# Editing a minibinder against a Helicobacter pylori cytosine-specific methyltransferase

An arginine on a loop of the Helicobacter pylori cytosine-specific methyltransferase places a positive charge beside a largely nonpolar surface. A 64-residue minibinder lays its second helix across this site, with further contacts from its first helix and the loop before it.

Target sequence: MYKVADIFCGAGGLSYGFSVHPYFELVWANDIDKDAILSYQANHKETQTILCDIAQLHCHNLPCVPIDILLGGPPCQSYSTLGKRKMDEKANLFKEYLRILDLVKPKIFVFENVVGLMSMQKGQLFQQICNAFKERGYILEHAILNALDYGAPQIRERVILVGVLKSFKQKFHSPKPIKTYFFLTNLYFDSP

Starting binder: PKYARDYGLEHIQEAYRELKEAEAATGDPDDPEVQRLKEELADLILSFVTLNRVLSIADEVEEN

Structure prediction before any mutation:
Amino acid sequence: MYKVADIFCGAGGLSYGFSVHPYFELVWANDIDKDAILSYQANHKETQTILCDIAQLHCHNLPCVPIDILLGGPPCQSYSTLGKRKMDEKANLFKEYLRILDLVKPKIFVFENVVGLMSMQKGQLFQQICNAFKERGYILEHAILNALDYGAPQIRERVILVGVLKSFKQKFHSPKPIKTYFFLTNLYFDSP
Amino acid sequence: PKYARDYGLEHIQEAYRELKEAEAATGDPDDPEVQRLKEELADLILSFVTLNRVLSIADEVEEN
């Protein structure tokens, strides 16, 4: 059973799939937003929630449970504010993500964000993010996923960056095509 | 089974039924509740697609 933690967890959208699968156990989740944590608690009653700024997360206030999978990513607004100001102010949230990654040392991480992240600073920001993960010994793959392609009633694009710790993985990480819920595309949602 | 990694279909179908009920109740596709449920369904789908991608990677590692 893989132990999972979620930082910048929001209401738990990304966590939900993991929470209902018998392979995974959500151990703890963190967000600074009280309303998000309350929503997360309502949806994930067994998971320990930690309402604080990520900068305040340290060994002494995390559960003493090894984490295999780390979910999450800084909110997209932390990057879009950079368009008005220098990168250094909002790079702190990504630096805090990396600090938690170094503390937890997960076998797998899932970094999720809006697709606009990939074009920020003419692609340089996304390249810097990937290089930071590679420097920590992760083999990376990313995908742009659109819920519309899986039968959702609207466009909802996300970049999903998956990192696998190199010392853990034996095979190269060429993922199989994602099986889709194509019979859901025959539901009522697809009609424009 | 071959498609064990397609976990989540029943959850997606339930969210779809909730959306259809709200559409029927309001009769208005622009109703804030209908729009909220559409966004939630889209996020739910992406969560399970992401889960299935992670499961594929995890199974490959375990085979070694």
């Amino acid at each position: 059973m893989y132990k999972v933690a979620d930082i910048f967890c929001g209401a738990g959208g990304l966590s939900y799939g993991f929470s209902v699968h018998p392979y995974f156990e959500l151990v703890w989740a963190n967000d600074i937003d009280k309303d998000a944590i309350l929503s997360y608690q309502a949806n994930h009653k067994e998971t320990q929630t930690i309402l604080c700024d990520i900068a305040q997360l340290h060994c002494h206030n995390l559960p003493c449970v090894p984490i295999d999978i780390l979910l999450g990513g800084p909110p997209c607004q932390s990057y879009s504010t950079l368009g008005k100001r220098k990168m250094d102010e909002k790079a702190n949230l990504f630096k805090e993500y990396l600090r938690i990654l170094d503390l937890v040392k997960p076998k797998i991480f899932v970094f999720e964000n809006v697709v606009g992240l990939m074009s920020m600073q003419k692609g340089q920001l996304f390249q810097q993010i990937c290089n930071a993960f590679k420097e920590r010994g992760y083999i990376l793959e990313h995908a742009i996923l659109n819920a519309l392609d899986y039968g959702a009633p609207q466009i909802r694009e996300r970049v999903i960056l998956v990192g696998v710790l190199k010392s853990f993985k034996q095979k190269f990480h060429s993922p199989k095509p994602i099986k889709t819920y194509f019979f859901l595309t025959n539901l009522y949602f697809d009609s424009p | 089974p071959k498609y064990a990694r397609d976990y989540g279909l029943e959850h997606i179908q339930e969210a779809y039924r909730e959306l259809k009920e709200a559409e029927a109740a309001t009769g208005d596709p622009d109703d804030p509740e209908v729009q909220r449920l559409k966004e939630e369904l889209a996020d739910l789908i992406l969560s399970f697609v992401t889960l299935n991608r992670v499961l594929s990677i995890a199974d490959e590692v375990e085979e070694n």

All structures here are computed rather than measured, as is every judgment that an edit strengthens, weakens or maintains binding. Edits always name binder residues, and each variant is compared with the parent sequence, the best design up to that point.

## N64→W

The binder's last residue, N64, only grazes target Q170. With tryptophan there, the variant ranks better and becomes the parent sequence. W64 lies against target Y2 and I108, suggesting that the large ring covers nonpolar surface that asparagine cannot. Binder Y16 loses contact with target L187.

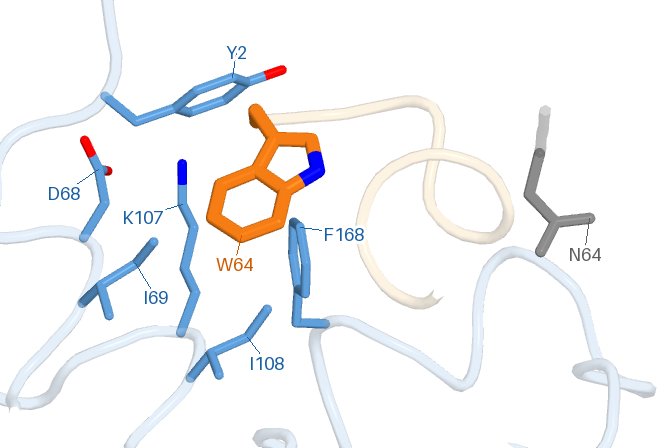
N64→W, with the old binder laid onto the new pose, shows the old side chain in gray, the new in orange and target residues including Y2 and I108 in blue. Dashes in these pictures mark polar contacts in a single prediction; a bond that most other predictions lack is treated as absent in the text.

## R53→K

In the second helix, binder R53 forms a salt bridge with target E141 and touches I178. Lysine leaves predicted binding about the same, so the parent sequence stands. The pose shifts, bringing K53 against target A143 and I160, and this packing may offset the lost bridge.

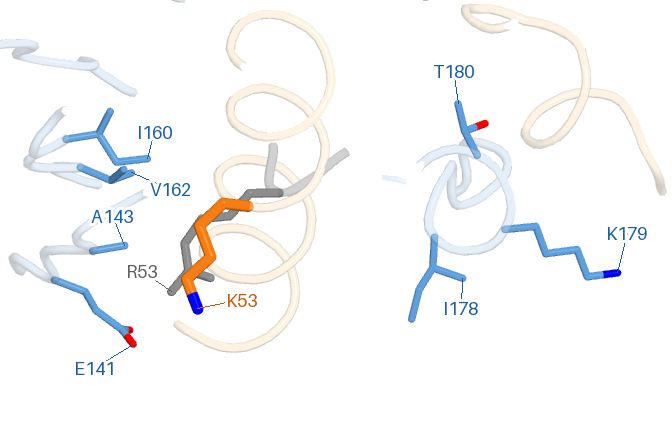
R53→K is shown with target E141, A143, I160 and I178.

## A58→I

Farther along that helix, binder A58 has no steady partner. Isoleucine is predicted to boost binding and is carried forward. It reaches target Y2 and F24, probably filling space beside these aromatic rings that a methyl group leaves empty.

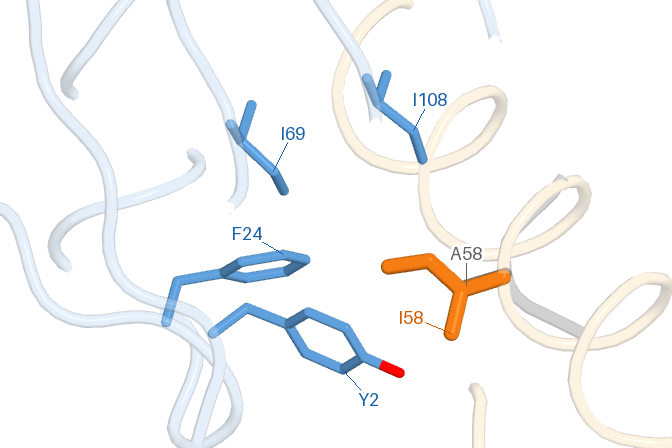
A58→I is shown among target Y2, F24, I69 and I108.

## V61→I

Near the helix's end, binder V61 rests against target F168 and K169. The isoleucine variant ranks level with the parent sequence and is set aside. I61 keeps target F168 and trades K169 for F172, apparently an even exchange.

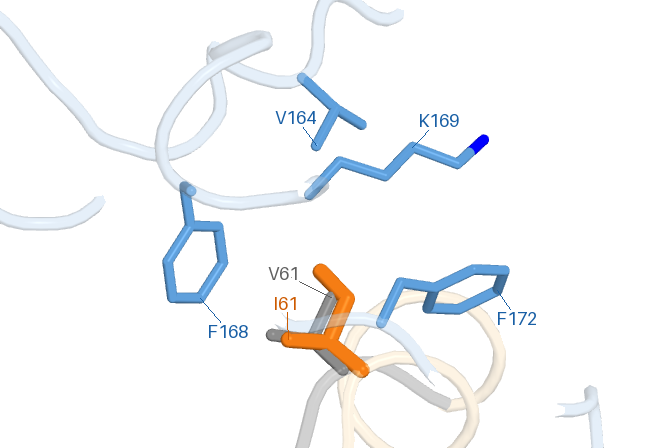
V61→I appears beside target F168, K169 and F172.

## R5→Q + L51→S

Binder R5, in the opening loop, touches target F183, while L51 in the second helix meets target G17, F18, H21 and F24. Together the edits make little difference to the ranking, and neither is kept. Q5 still touches target F183. S51 gives up target H21 and F24 but hydrogen-bonds to the G17 backbone, which may compensate for the reduced packing.

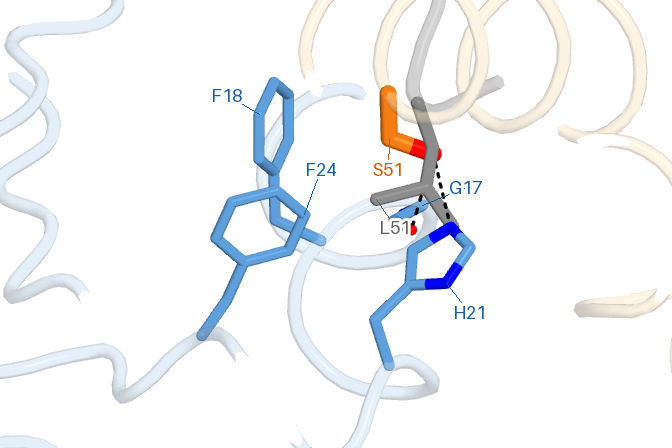
L51→S is shown with target G17, F18, H21 and F24.

## R53→I + I58→F

Binder R53 pairs with target E141 and touches I178, and binder I58 sits against target Y2 and F24. Replacing both is predicted to diminish binding, so the parent sequence stays. I53 meets target L145, F172 and P175, while F58 adds target I69 and I108.

New contacts need not mean a better fit. Binder S47 and T50 lose packing against target L14 and V110, respectively, perhaps because the bulky ring unsettles the helix. The salt bridge is also gone, and neither edit can be blamed alone.

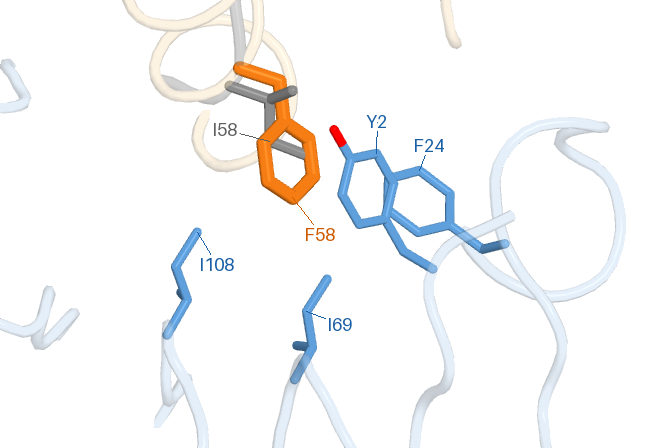
I58→F is shown among target Y2, F24, I69 and I108.

## D43→E + R53→V

Both original residues form salt bridges from the second helix, D43 with target R156 and R53 with target E141. This variant ranks about the same and is not retained. The longer E43 bridges to both R156 and R158 of the target, while V53 touches target I178 and Y181. Charge pairing gained at one position may balance its loss at the other.

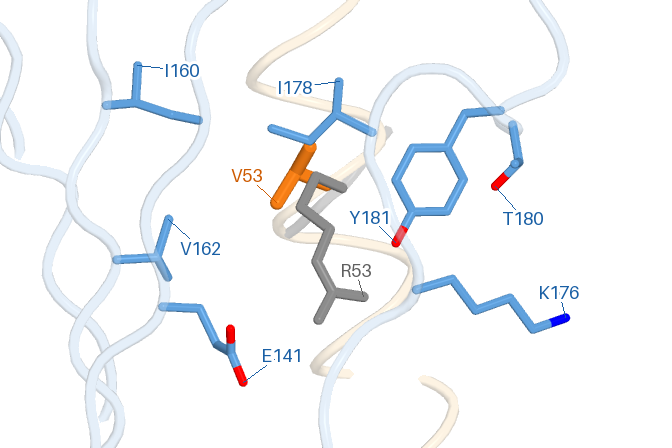
R53→V appears with target E141, I178 and Y181.

## Y7→F

Binder Y7, in the opening loop, touches target V20 and H21 and hydrogen-bonds to the V20 backbone. Removing its hydroxyl leaves predicted binding essentially unchanged, and tyrosine stays. F7 loses the hydrogen bond but lies against target V20, H21 and P22, suggesting that the ring is sufficient here.

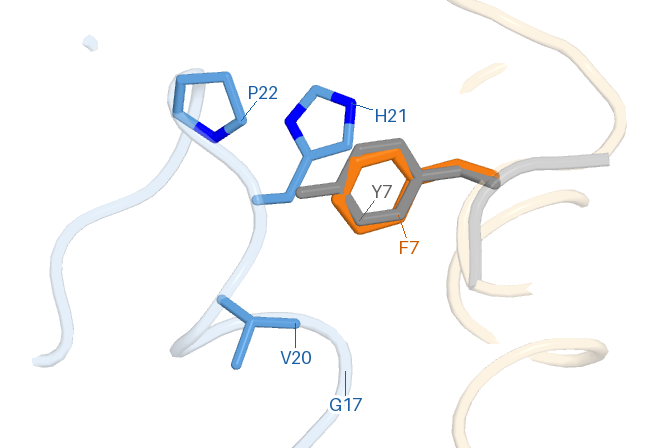
Y7→F is shown beside target V20, H21 and P22.

## L51→S + V61→I

In the parent sequence, L51 covers target G17, F18, H21 and F24, and V61 meets target F168 and K169. The ranking hardly moves with the two edits, so neither is adopted. S51 again hydrogen-bonds to the target G17 backbone, plausibly making up for its smaller size. I61 only brushes target I108, V164 and Q170.

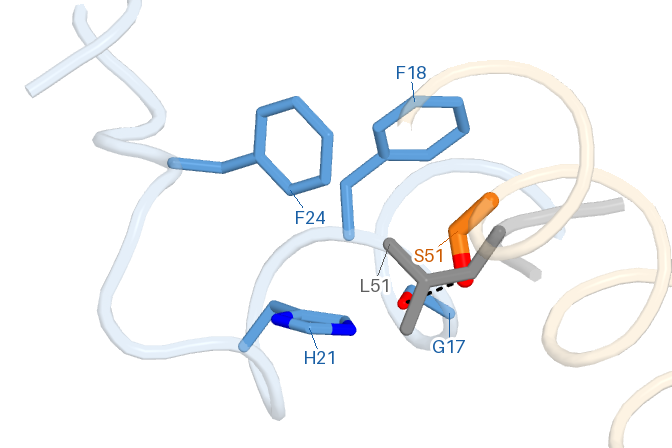
L51→S appears among target G17, F18, H21 and F24.

## L9→E + V61→I + W64→N

Binder L9, in the first helix, touches target L187, and V61 touches target F168 and K169. W64 now rests against target H173. The combination ranks better, and all three edits pass into the parent sequence.

E9 keeps the contact with target L187, I61 adds target F172, and the restored N64 scarcely reaches target H173. Binder I58 also gains target I108. Closer packing at the helix's end may explain the gain, but V61→I alone was neutral, and no single edit can take the credit.

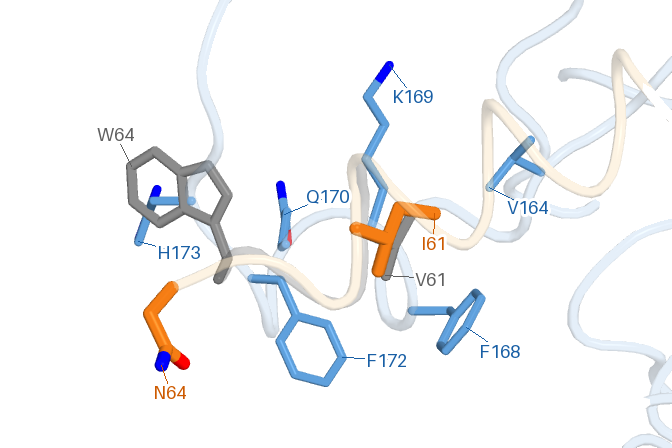
V61→I + W64→N is shown with target F168, K169, F172 and H173.

## Y16→R

The binder's Y16, in the first helix, has no lasting target contact. Arginine ranks on a par with it, leaving the parent sequence unchanged. R16 donates a hydrogen bond to the backbone of target G151, which seems too little to matter alone.

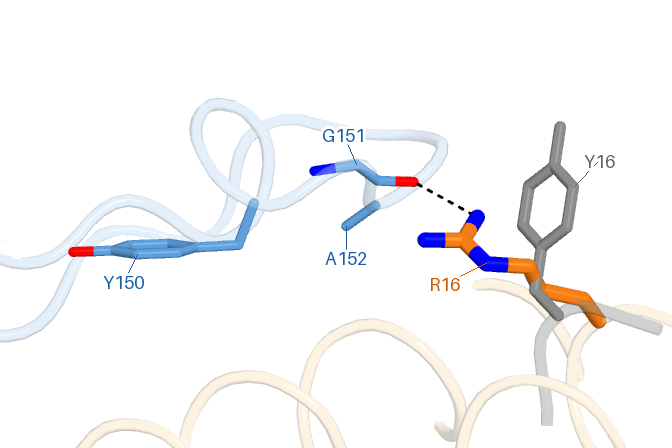
Y16→R is shown near target Y150, G151 and A152.

## L55→A

From the second helix, binder L55 leans on target H21 and F24. Predicted binding holds steady with alanine, and the edit is not kept. A55 has no stable partner, but the pose shifts and binder Y3 gains a backbone hydrogen bond to target H21, possibly offsetting the lost packing.

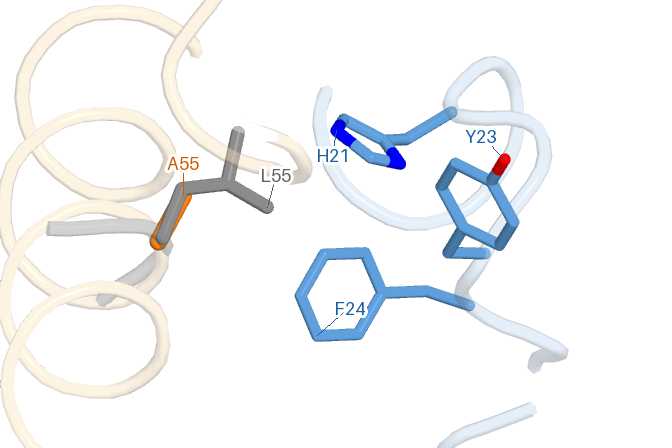
L55→A appears beside target H21, Y23 and F24.

## Y16→R + S56→Q

Binder Y16 lacks a steady partner, and S56 in the second helix only skims target T180. The pair ranks about equal to the parent sequence and is dropped. R16 touches target G151 and hydrogen-bonds to its backbone. Q56 finds no regular contact, so it probably adds little to an already neutral edit.

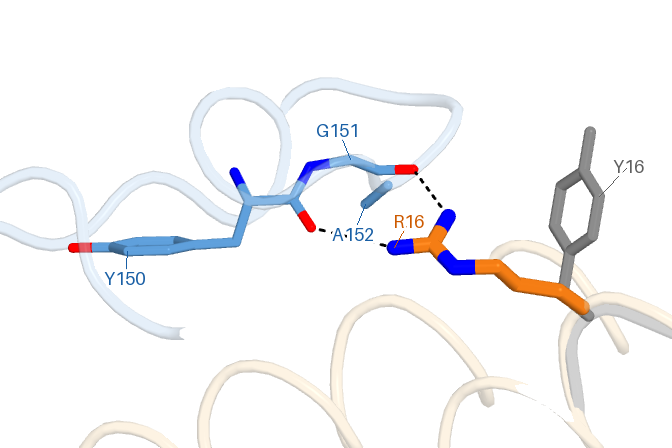
Y16→R appears with target Y150, G151 and A152.

## Y16→R + L55→A

This variant replaces both the unengaged binder Y16 and L55, which touches target H21 and F24. It is predicted to boost binding and becomes the parent sequence, although each edit was neutral alone.

R16 hydrogen-bonds to the target G151 backbone, and A55 makes no steady contact. In the binder's opening loop, K2 meets target Y23, while Y3 touches target Y2 and forms a backbone hydrogen bond with H21. The smaller alanine may let this loop settle while the arginine steadies another part of the interface.

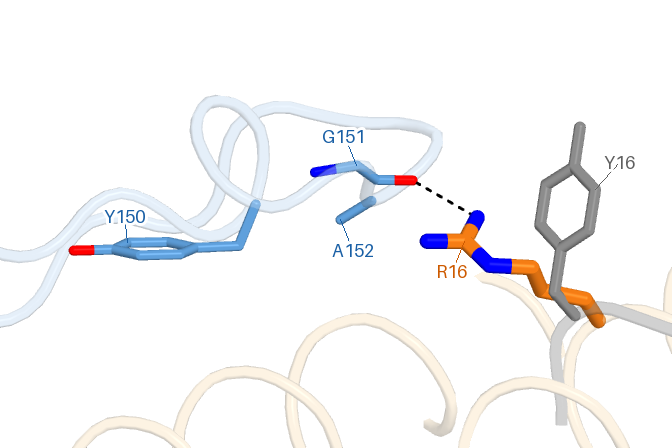
Y16→R is shown alongside target Y150, G151 and A152.

## A42→Y + D43→A

These neighbors in the second helix both engage target R156, A42 through packing and D43 through a salt bridge. The variant ranks better, and both edits are kept. Y42 spreads across target A147, A152 and R156, whereas A43 only grazes target G13. The ring's broader coverage may outweigh the lost bridge, though the edits were not tested separately. Target R156 also retains an acidic partner in binder E39.

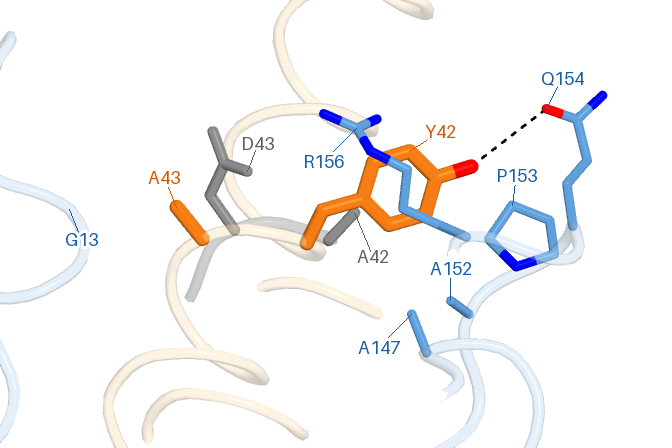
A42→Y + D43→A is shown with target G13, A147, A152 and R156.

## What the target wants from a binder

The last variant is the best overall. It carries L9→E + Y16→R + A42→Y + D43→A + L55→A + A58→I + V61→I, ranks far better than the start and has a confidently predicted interface.

Final binder: PKYARDYGEEHIQEARRELKEAEAATGDPDDPEVQRLKEELYALILSFVTLNRVASIIDEIEEN

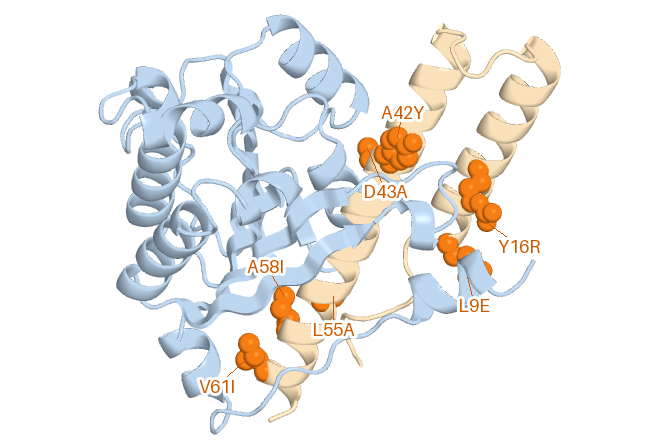
The final complex shows the target in pale blue and the binder in pale orange, with side chains that differ from the start as orange spheres.

The predictions favor a long helix with a mostly nonpolar face. Binder I45, L46 and V49 gather around target L145, while binder F48, T50, L51 and V54 cover the target's stretch from L14 to F24. Among them, the small polar S47 hydrogen-bonds to the target backbone. Of these positions only 51 was varied, and it tolerates serine in paired edits.

The clearest preference is for isoleucine over alanine at binder position 58, against target Y2 and F24. Other preferences hold in combination: isoleucine at 61 with glutamate at 9 and asparagine at 64, arginine at 16 with alanine at 55, and tyrosine at 42 with alanine at 43. Tryptophan at 64 helps the starting sequence but is dispensable later.

The pairing to avoid is isoleucine at 53 with phenylalanine at 58. More broadly, the predictions favor side chains that fit together along the interface, and give little reason to expect a gain from one extra hydrogen bond or salt bridge.